# Mutating an antibody Fv against acyl carrier protein

The target, acyl carrier protein: MENIEQRVKKIVAEQLGVNESEIKNESSFVDDLGADSLDTVELVMALEEEFECEIPDEEAEKITTVQQAIDYVNAHLKK

The starting Fv, numbered sequentially along each chain (H: heavy, L: light; target residues have no prefix): VH: QVQLQESGPGLVKPSETLSLTCTVSGFPLSYYFWHWVRQAPGKGLEWLGVINSIGRTYYNTPFTSRLTISVDTSKNQFSLKLSSVTAADTAVYYCARSLRSGFDHWGQGTLVTVSS VL: EIVLTQSPDFQSVTPKEKVTITCRASQSISDPVHWYQQKPDQSPKLLIKHTSTLQSGIPSRFSGSGSGTDFTLTINSLEAEDAATYYCQQSYGYSITFGQGTKLEIK

Co-folded model of the target and the binder:
């Protein structure tokens, strides 16, 4: 089973249309990876789908980097 | 290869509920976003809302009190219900898939007429 | 809500001419704009995504540019088959709106 970091980066790559090699943990979705506001909402929805976790809108607003997504998933992964 | 097809009644009486289903072929619903867009005769495009495969929705603000979008992953379908319709809801209704902010696949559209 | 206003509403054009369609947002947006072509009795077709990226299968005579409030679609050498209505679309704040459309007809 791929680790959480690898799964998050794969989702980010697929949703933003970037190569996984371009993704660093500190990468900002908007500033570094070129996401628009629709992409960021859809990225959050894809993370919810992949990890079967809920990301409320107020928490989603705080997730602006790859590392923050990894941290959120690690803190909320149920099984 | 992805195909979307709208189905449902073409005539709905005022004050009743407009109900449509979009059947998706050749691609699972997962990791993509599924929209309803309508176009009144001779008019432009109007976005209604979106759903993903686990049922998370976003609705265009004017429709939040009347619109319900739902998904049935076992049938690879998503559906629209618009309550309390009037003649202003007469339009061609499209289902569409979004990929990276754009609507890259559209159904053929189905005309729904609201008339007594 | 972001209102997109297209110009012109309608244009009758001669084949091989350059055509420019503009799309102006009611406020500055940092998000890209997408462009669609719709022929009579057909569904819209994505032409340009992310302001300037040509969708696969779309002829290279189509191009897009812009930022902030002003976006353009350009057809560098119009073909008869390009007679259609064109729409811009934006998605800032997951509030999706379309321009009112620009209809191109061939002389």
């Amino acid at each position: 089973m791929e680790n959480i970091e690898q799964r998050v980066k794969k989702i980010v790559a697929e949703q933003l249309g970037v190569n996984e090699s371009e993704i660093k943990n500190e990468s900002s979705f908007v500033d570094d990876l070129g996401a628009d506001s629709l992409d960021t909402v859809e990225l959050v929805m894809a993370l919810e789908e992949e990890f079967e976790c809920e990301i409320p809108d107020e928490e989603a607003e705080k997730i602006t980097t790859v590392q923050q997504a990894i941290d959120y998933v690690n803190a909320h992964l149920k099984k | 290869q992805v195909q979307l097809q709208e189905s449902g009644p073409g005539l709905v009486k005022p004050s009743e509920t407009l109900s449509l289903t979009c059947t998706v072929s050749g691609f699972p619903l997962s990791y993509y976003f599924w929209h309803w867009v309508r176009q009144a005769p001779g008019k432009g495009l109007e976005w209604l809302g979106v759903i993903n495969s686990i049922g998370r929705t976003y609705y265009n603000t004017p429709f939040t009190s009347r619109l319900t979008i739902s998904v049935d992953t076992s049938k690879n379908q998503f559906s629209l219900k618009l309550s309390s319709v009037t003649a202003a809801d007469t339009a061609v209704y499209y289902c569409a898939r979004s990929l990276r902010s754009g609507f890259d696949h559209w159904g053929q559209g189905t005309l729904v007429t609201v008339s007594s | 809500e972001i209102v997109l206003t297209q110009s012109p509403d309608f244009q009758s054009v001669t084949p091989k001419e350059k055509v420019t369609i503009t799309c102006r947002a009611s406020q500055s947006i940092s998000d890209p704009v997408h462009w669609y072509q719709q022929k009579p009795d057909q569904s819209p077709k994505l032409l340009i995504k992310h302001t300037s990226t040509l969708q696969s299968g779309i002829p290279s005579r189509f191009s897009g540019s812009g930022s902030g409030t002003d976006f353009t679609l350009t057809i560098n050498s119009l073909e008869a088959e390009d007679a259609a209505t064109y729409y811009c679309q934006q998605s800032y704040g997951y509030s999706i709106t379309f321009g009112q459309g620009t209809k191109l007809e061939i002389k």

Every structure and binding outcome here comes from computation, not measurement.

## Design 1: L:D31F

Do you expect L:D31F to hold the target more firmly than the starting design does?

Prediction: No, less firmly. In CDR-L1, L:Asp31 rests against target Asp36 and hydrogen-bonds to the backbone and side chain of Ser37. Phenylalanine removes the like charge beside Asp36 but cannot form those bonds, which may matter more. The variant has no reliable pose, and the starting design remains the incumbent.

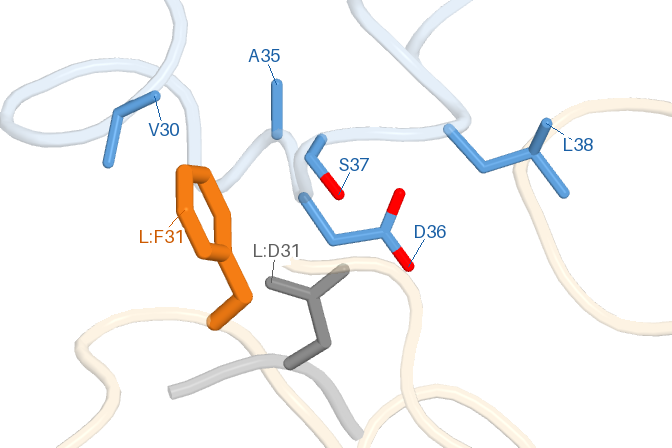
L:D31F near target Asp36 and Ser37, with the old side chain gray, the new one orange and target residues blue. These views use one predicted model apiece and draw its polar contacts as dashes; the text counts only contacts that most of the models share.

## Design 2: L:P32Y

Is the L:P32Y variant predicted to bind worse?

Prediction: Yes, worse. L:Pro32, also in CDR-L1, lies against target Asp36. Tyrosine may be too bulky here, or the loop may need proline's rigidity, but the modelled complex is too uncertain to say.

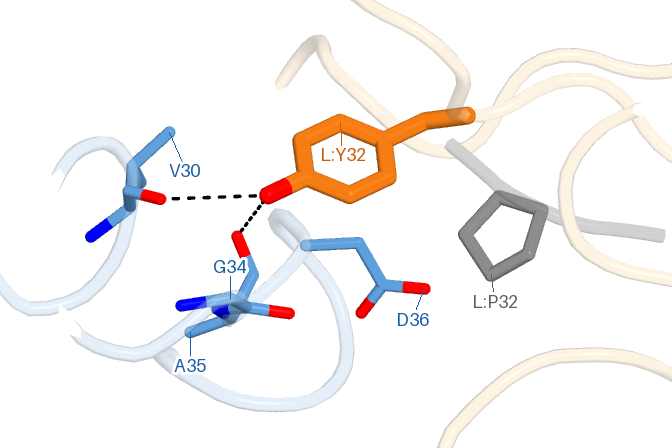
L:P32Y beside target Gly34, Ala35 and Asp36.

## Design 3: H:S98V

What does H:S98V do to the computed affinity?

Prediction: It raises it. H:Ser98 in CDR-H3 hydrogen-bonds to target Glu42, whereas valine only grazes Leu38 and Glu42. These contacts do not explain the gain, though a branched, nonpolar side chain might support the loop better. This design becomes the incumbent.

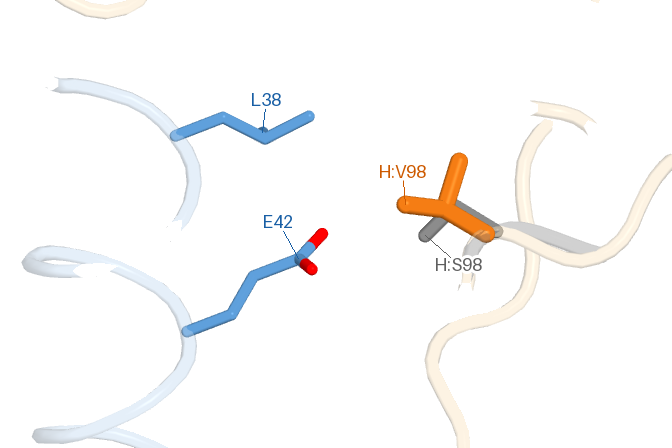
H:S98V with target Leu38 and Glu42.

## Design 4: L:D31G

What is L:D31G likely to do to binding?

Prediction: Likely diminish it greatly. Glycine has no side chain to replace the packing of L:Asp31 on target Asp36 or its hydrogen bonds to Ser37, and it may loosen CDR-L1. No dependable pose emerges, and the aspartate stays.

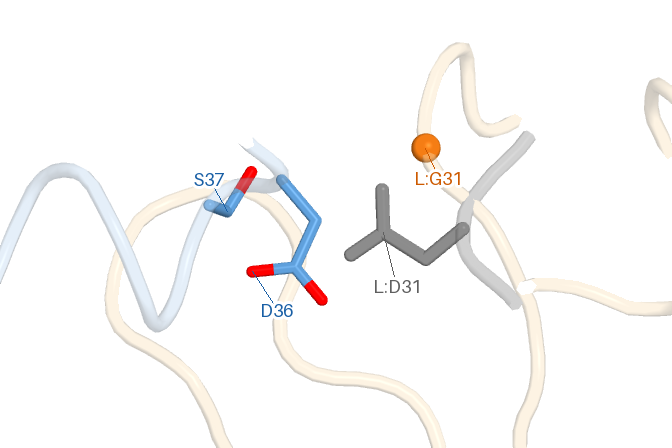
L:D31G next to target Asp36 and Ser37.

## Design 5: L:Y92N and L:Y94L

Do L:Y92N and L:Y94L together reduce the predicted affinity?

Prediction: No, affinity seems steady. In CDR-L3, L:Asn92 brushes target Ser37 as the tyrosine does, and L:Leu94 keeps the packing against Leu38 and Val41. That nonpolar patch appears to accept another hydrophobic partner. Neither mutation is kept.

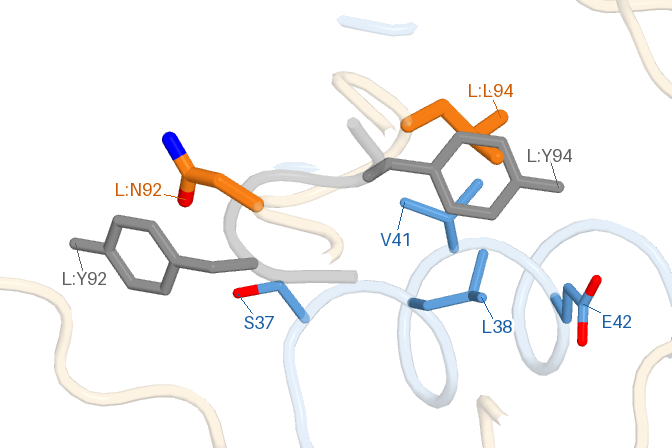
L:Y92N and L:Y94L facing target Ser37, Leu38 and Val41.

## Design 6: H:I54Y and H:R100S

Should H:I54Y with H:R100S bind better or worse than the incumbent?

Prediction: Worse. H:Ile54 in CDR-H2 lies against target Glu48 and Glu49, and tyrosine shifts that contact to Glu49 and Glu52. In CDR-H3, H:Arg100 packs against Leu16, while serine only skims that region. Losing a long, positive side chain near an acidic surface is a plausible cost, but either mutation could be responsible.

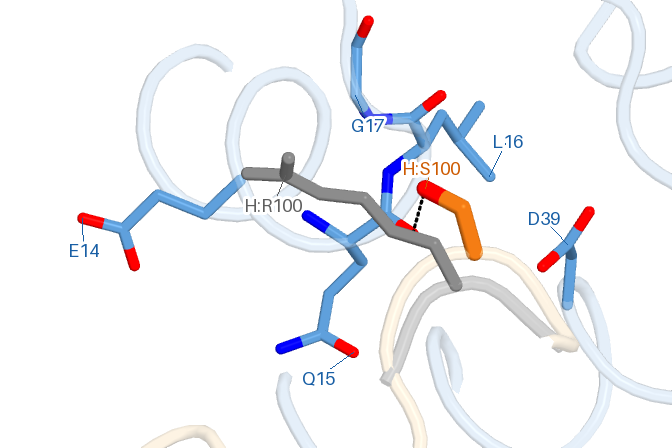
H:R100S near target Gln15, Leu16, Gly17 and Asp39.

## Design 7: H:S30H and L:Y94E

Would you expect H:S30H plus L:Y94E to grip the target more firmly than the incumbent?

Prediction: No, less firmly. H:Ser30 in CDR-H1 hydrogen-bonds to target Glu49, and L:Tyr94 covers Leu38 and Val41. Neither replacement can be placed with confidence. A charged glutamate probably suits that nonpolar patch poorly, although this pair cannot separate the two effects.

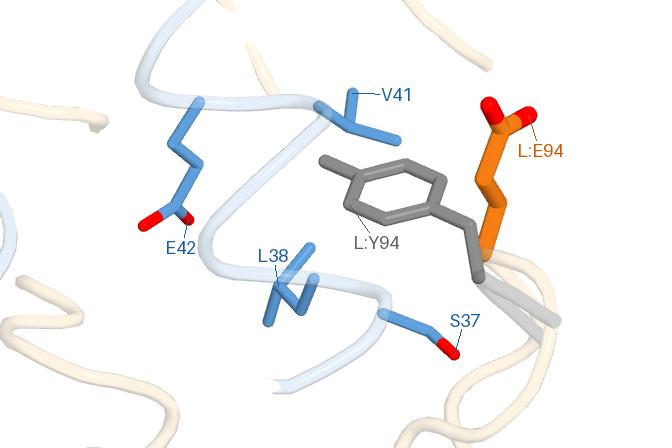
L:Y94E beside target Leu38, Val41 and Glu42.

## Design 8: H:R56E and L:S91K

Is the variant carrying H:R56E and L:S91K expected to bind worse?

Prediction: Yes, far worse. H:Arg56 in CDR-H2 lies on target Met45 and forms salt bridges with Glu48 and Asp57, while L:Ser91 in CDR-L3 sits against Leu38. Glutamate would presumably turn attraction into repulsion, and lysine could crowd a charge against the leucine. The new pose is uncertain, and neither mutation can be singled out.

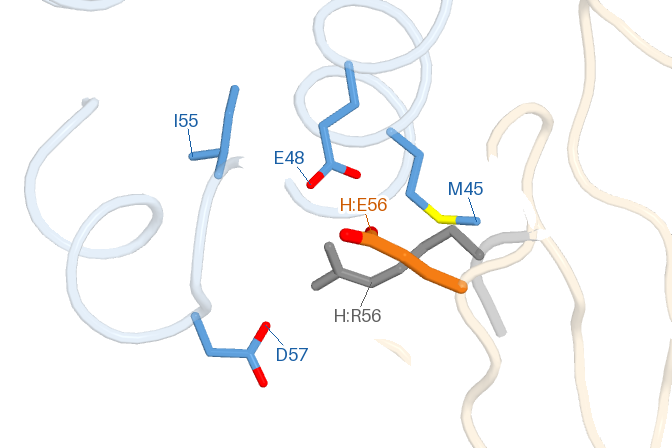
H:R56E, laid onto the earlier design's pose, near target Met45, Glu48 and Asp57.

## Design 9: L:D31I

What does L:D31I do to the modelled affinity?

Prediction: It lowers it sharply. The isoleucine side chain cannot hydrogen-bond to target Ser37 as L:Asp31 does, and no trustworthy pose results. Aromatic, minimal and branched replacements all fall short, which points to the lost polar bonds more than to size.

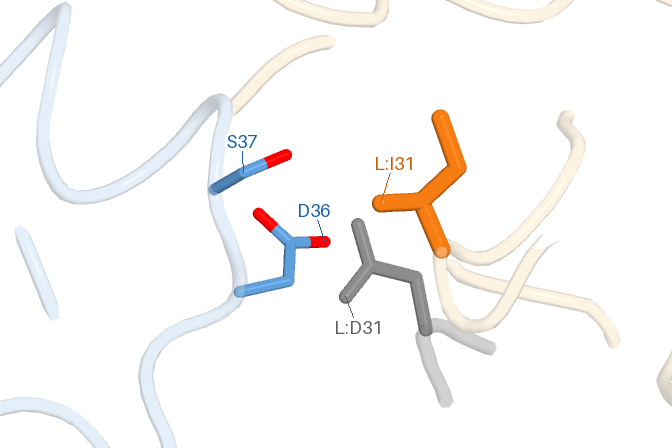
L:D31I with target Asp36 and Ser37.

## Design 10: H:L99F and L:Q55E

What are H:L99F and L:Q55E likely to do to binding?

Prediction: Likely enhance it. H:Leu99 in CDR-H3 makes no lasting target contact, but phenylalanine reaches far enough to rest on Gln15. In CDR-L2, neither L:Gln55 nor L:Glu55 steadily touches the target. The new ring contact is a plausible cause, though either mutation may contribute. Both join H:S98V in the incumbent.

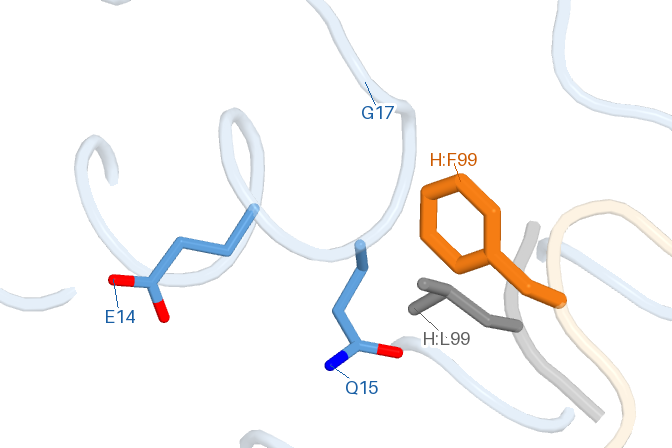
H:L99F near target Glu14, Gln15 and Gly17.

## Design 11: L:Y94F

Does L:Y94F reduce the computed affinity?

Prediction: No, affinity seems to increase. The ring still covers target Leu38 and Val41, and shedding the hydroxyl probably makes it a better match for these nonpolar side chains. Elsewhere, H:Arg56 gains a hydrogen bond to the backbone of target Ile55. The mutation is carried forward.

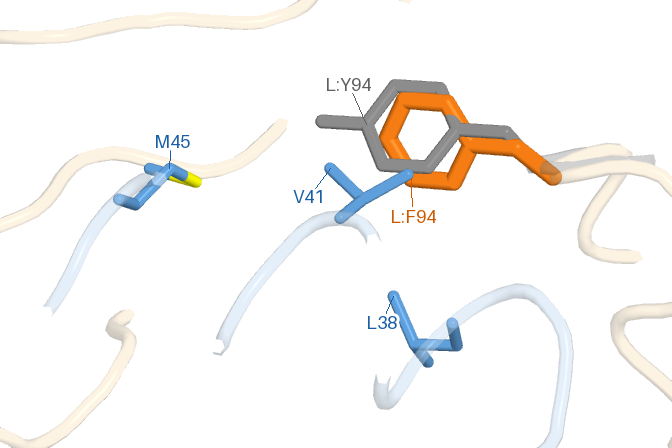
L:Y94F with target Leu38, Val41 and Met45.

## Design 12: H:F99V

Does H:F99V leave predicted binding better or worse than the incumbent's?

Prediction: Worse. In the incumbent, H:Phe99 only lightly touches target Glu14, Gln15 and Gly17, and the shorter valine loses even that. With L:Glu55 unchanged, this suggests that the ring itself contributes, perhaps through its reach. Phenylalanine stays.

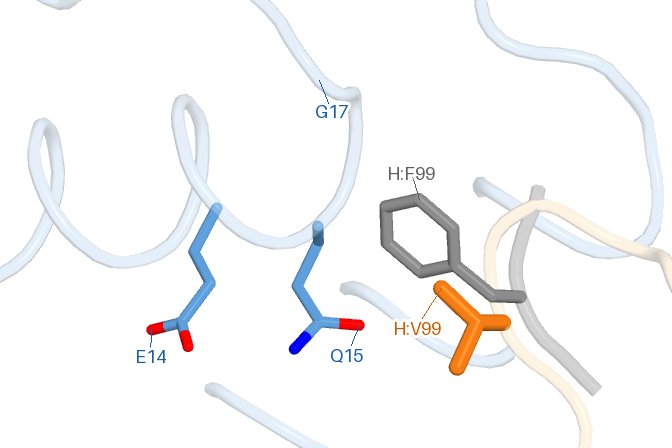
H:F99V opposite target Glu14, Gln15 and Gly17.

## Design 13: H:S30H

Do you expect H:S30H alone to leave the target bound more firmly?

Prediction: No, about as firmly. H:Ser30 now only brushes target Glu49. Histidine hydrogen-bonds to it, while H:Arg56 loses its packing on Glu48. The mutation is not kept, but it hints that L:Y94E causes the decline in design 7, although the background differs.

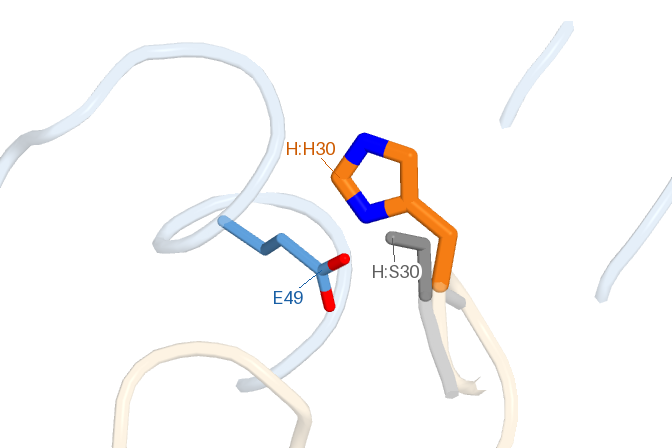
H:S30H beside target Glu49.

## Design 14: L:D31G

On the present incumbent, is L:D31G predicted to bind worse?

Prediction: Yes, worse. Glycine gives up the contacts with target Asp36 and Ser37. L:Phe94 gains packing on Glu42 and Met45, but H:Phe33 loses Gln15 and Ala46, and H:Asn52 loses its bond to the Met45 backbone. L:Asp31 may therefore help seat the whole Fv, and it stays.

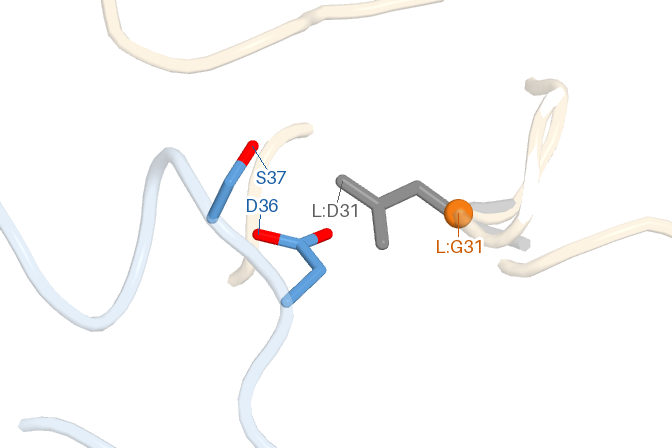
L:D31G near target Asp36 and Ser37.

## Design 15: H:N52D and H:I54Y

What do H:N52D and H:I54Y do to the predicted affinity?

Prediction: They lower it. H:Asn52 in CDR-H2 packs against target Met45 and hydrogen-bonds to its backbone. Aspartate loses these contacts and brings a like charge near Glu49. H:Tyr54 keeps the Glu49 packing and bonds to its backbone, but leaves Glu48. Contacts also shift elsewhere, with H:Phe33 again losing Gln15 and Ala46. Repulsion is plausible, yet H:I54Y appears in design 6 too and may share the blame.

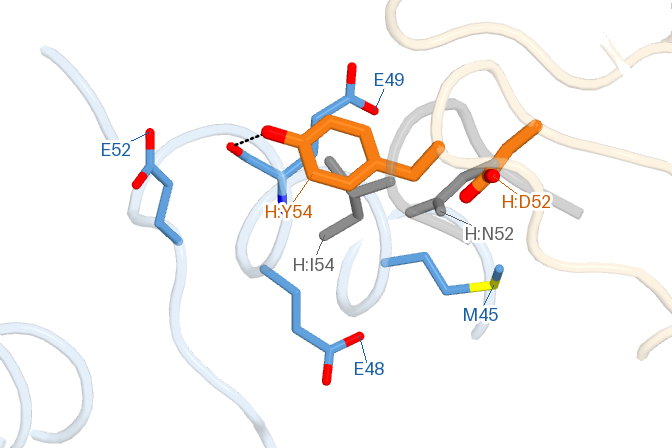
H:N52D and H:I54Y near target Met45, Glu48, Glu49 and Glu52.

## Design 16: H:R100N

What is H:R100N likely to do to binding?

Prediction: Likely diminish it severely. H:Arg100 now forms a salt bridge with target Asp39, packs against Leu16 and Asp39, and hydrogen-bonds to the backbones of Leu16 and Gly34. Short, neutral asparagine makes only glancing contacts, and packing on Ile11 by H:Tyr31 and on Leu38 by L:Ile96 also disappears. Arginine's length and charge both appear to matter.

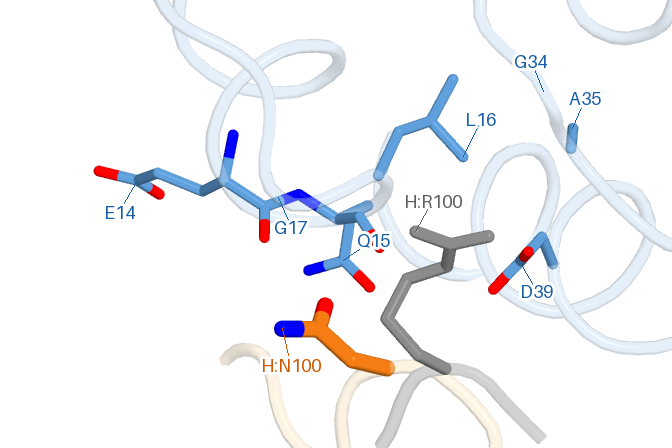
H:R100N among target Leu16, Gly34 and Asp39.

## Design 17: H:V98G

Does H:V98G reduce the modelled affinity?

Prediction: Yes, affinity seems to fall steeply. Glycine loses valine's faint contacts with target Leu38 and Glu42. Although the H:Arg100 backbone gains a bond to Glu42, H:Tyr31, H:Phe33 and H:Arg56 each lose some packing. Valine outranks both serine and glycine, perhaps because its bulk braces the heavy-chain loops.

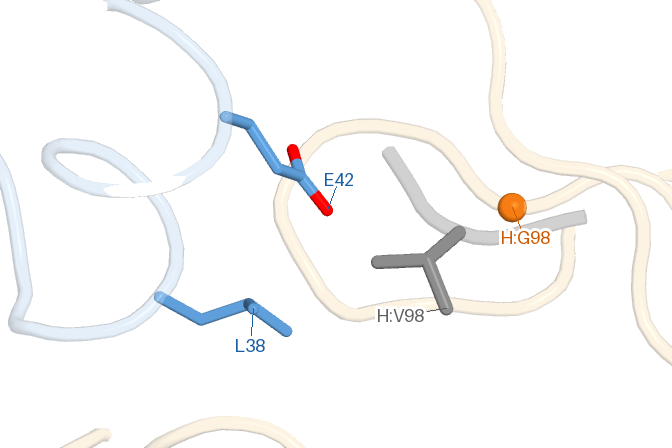
H:V98G with target Leu38 and Glu42.

## Design 18: H:Y32Q

Should the H:Y32Q variant bind better or worse than the incumbent?

Prediction: Better. Neither H:Tyr32 nor H:Gln32 in CDR-H1 holds a steady contact with the target, and H:Arg56 loses its packing on Glu48, so the contacts do not explain the gain. The mutation is kept.

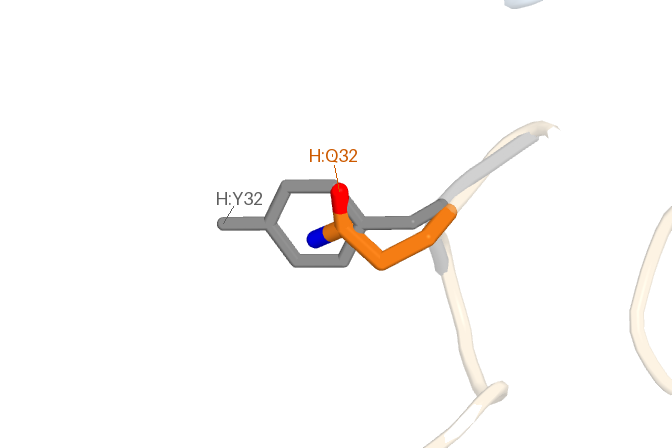
H:Y32Q, with no target residue close enough to be drawn.

## The resulting Fv

Design 18 is the best overall and is predicted to bind far better than the start. It carries H:Y32Q, H:S98V, H:L99F, L:Q55E and L:Y94F, and its interface is modelled with confidence.

Its sequence: VH: QVQLQESGPGLVKPSETLSLTCTVSGFPLSYQFWHWVRQAPGKGLEWLGVINSIGRTYYNTPFTSRLTISVDTSKNQFSLKLSSVTAADTAVYYCARVFRSGFDHWGQGTLVTVSS VL: EIVLTQSPDFQSVTPKEKVTITCRASQSISDPVHWYQQKPDQSPKLLIKHTSTLESGIPSRFSGSGSGTDFTLTINSLEAEDAATYYCQQSYGFSITFGQGTKLEIK

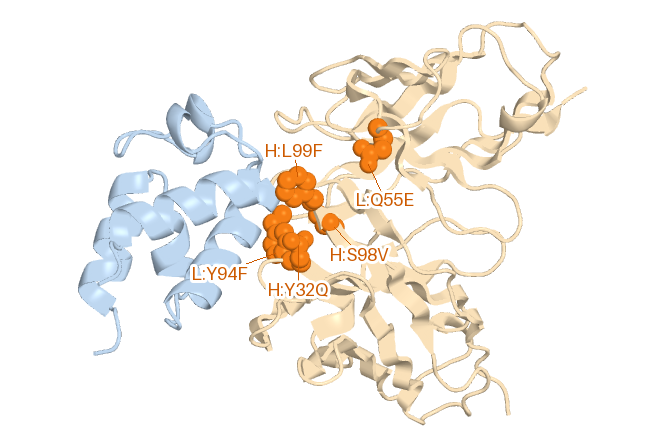
The final complex, with the target pale blue, the binder pale orange and side chains that differ from the start as orange spheres.

## What does this target want from a binder?

The predictions favor long, positive side chains facing the target's acids: H:Arg100 at Asp39 and, on evidence from a paired mutation, H:Arg56 at Glu48 and Asp57. Neutral polar groups add hydrogen bonds, including H:Tyr31 to Glu50, H:His35 to Glu42, H:Ser53 to Glu49, H:Ser101 to Asp36 and H:Asn52 to the Met45 backbone.

Along the helical strip of Leu38, Val41 and Met45, they favor hydrophobic rings, with L:Phe94 joining the unchanged H:Phe33 and H:Tyr58. In CDR-H3, they prefer branched H:Val98 and aromatic H:Phe99, even though these touch the target little.

They argue against shrinking H:Val98, H:Phe99 or H:Arg100 and against tyrosine in place of L:Pro32. More tentatively, they disfavor acids replacing H:Asn52, H:Arg56 or L:Phe94. Charge alone is not a sufficient guide, however: L:Asp31 sits beside target Asp36 yet outranks every replacement tried, probably because it hydrogen-bonds to Ser37.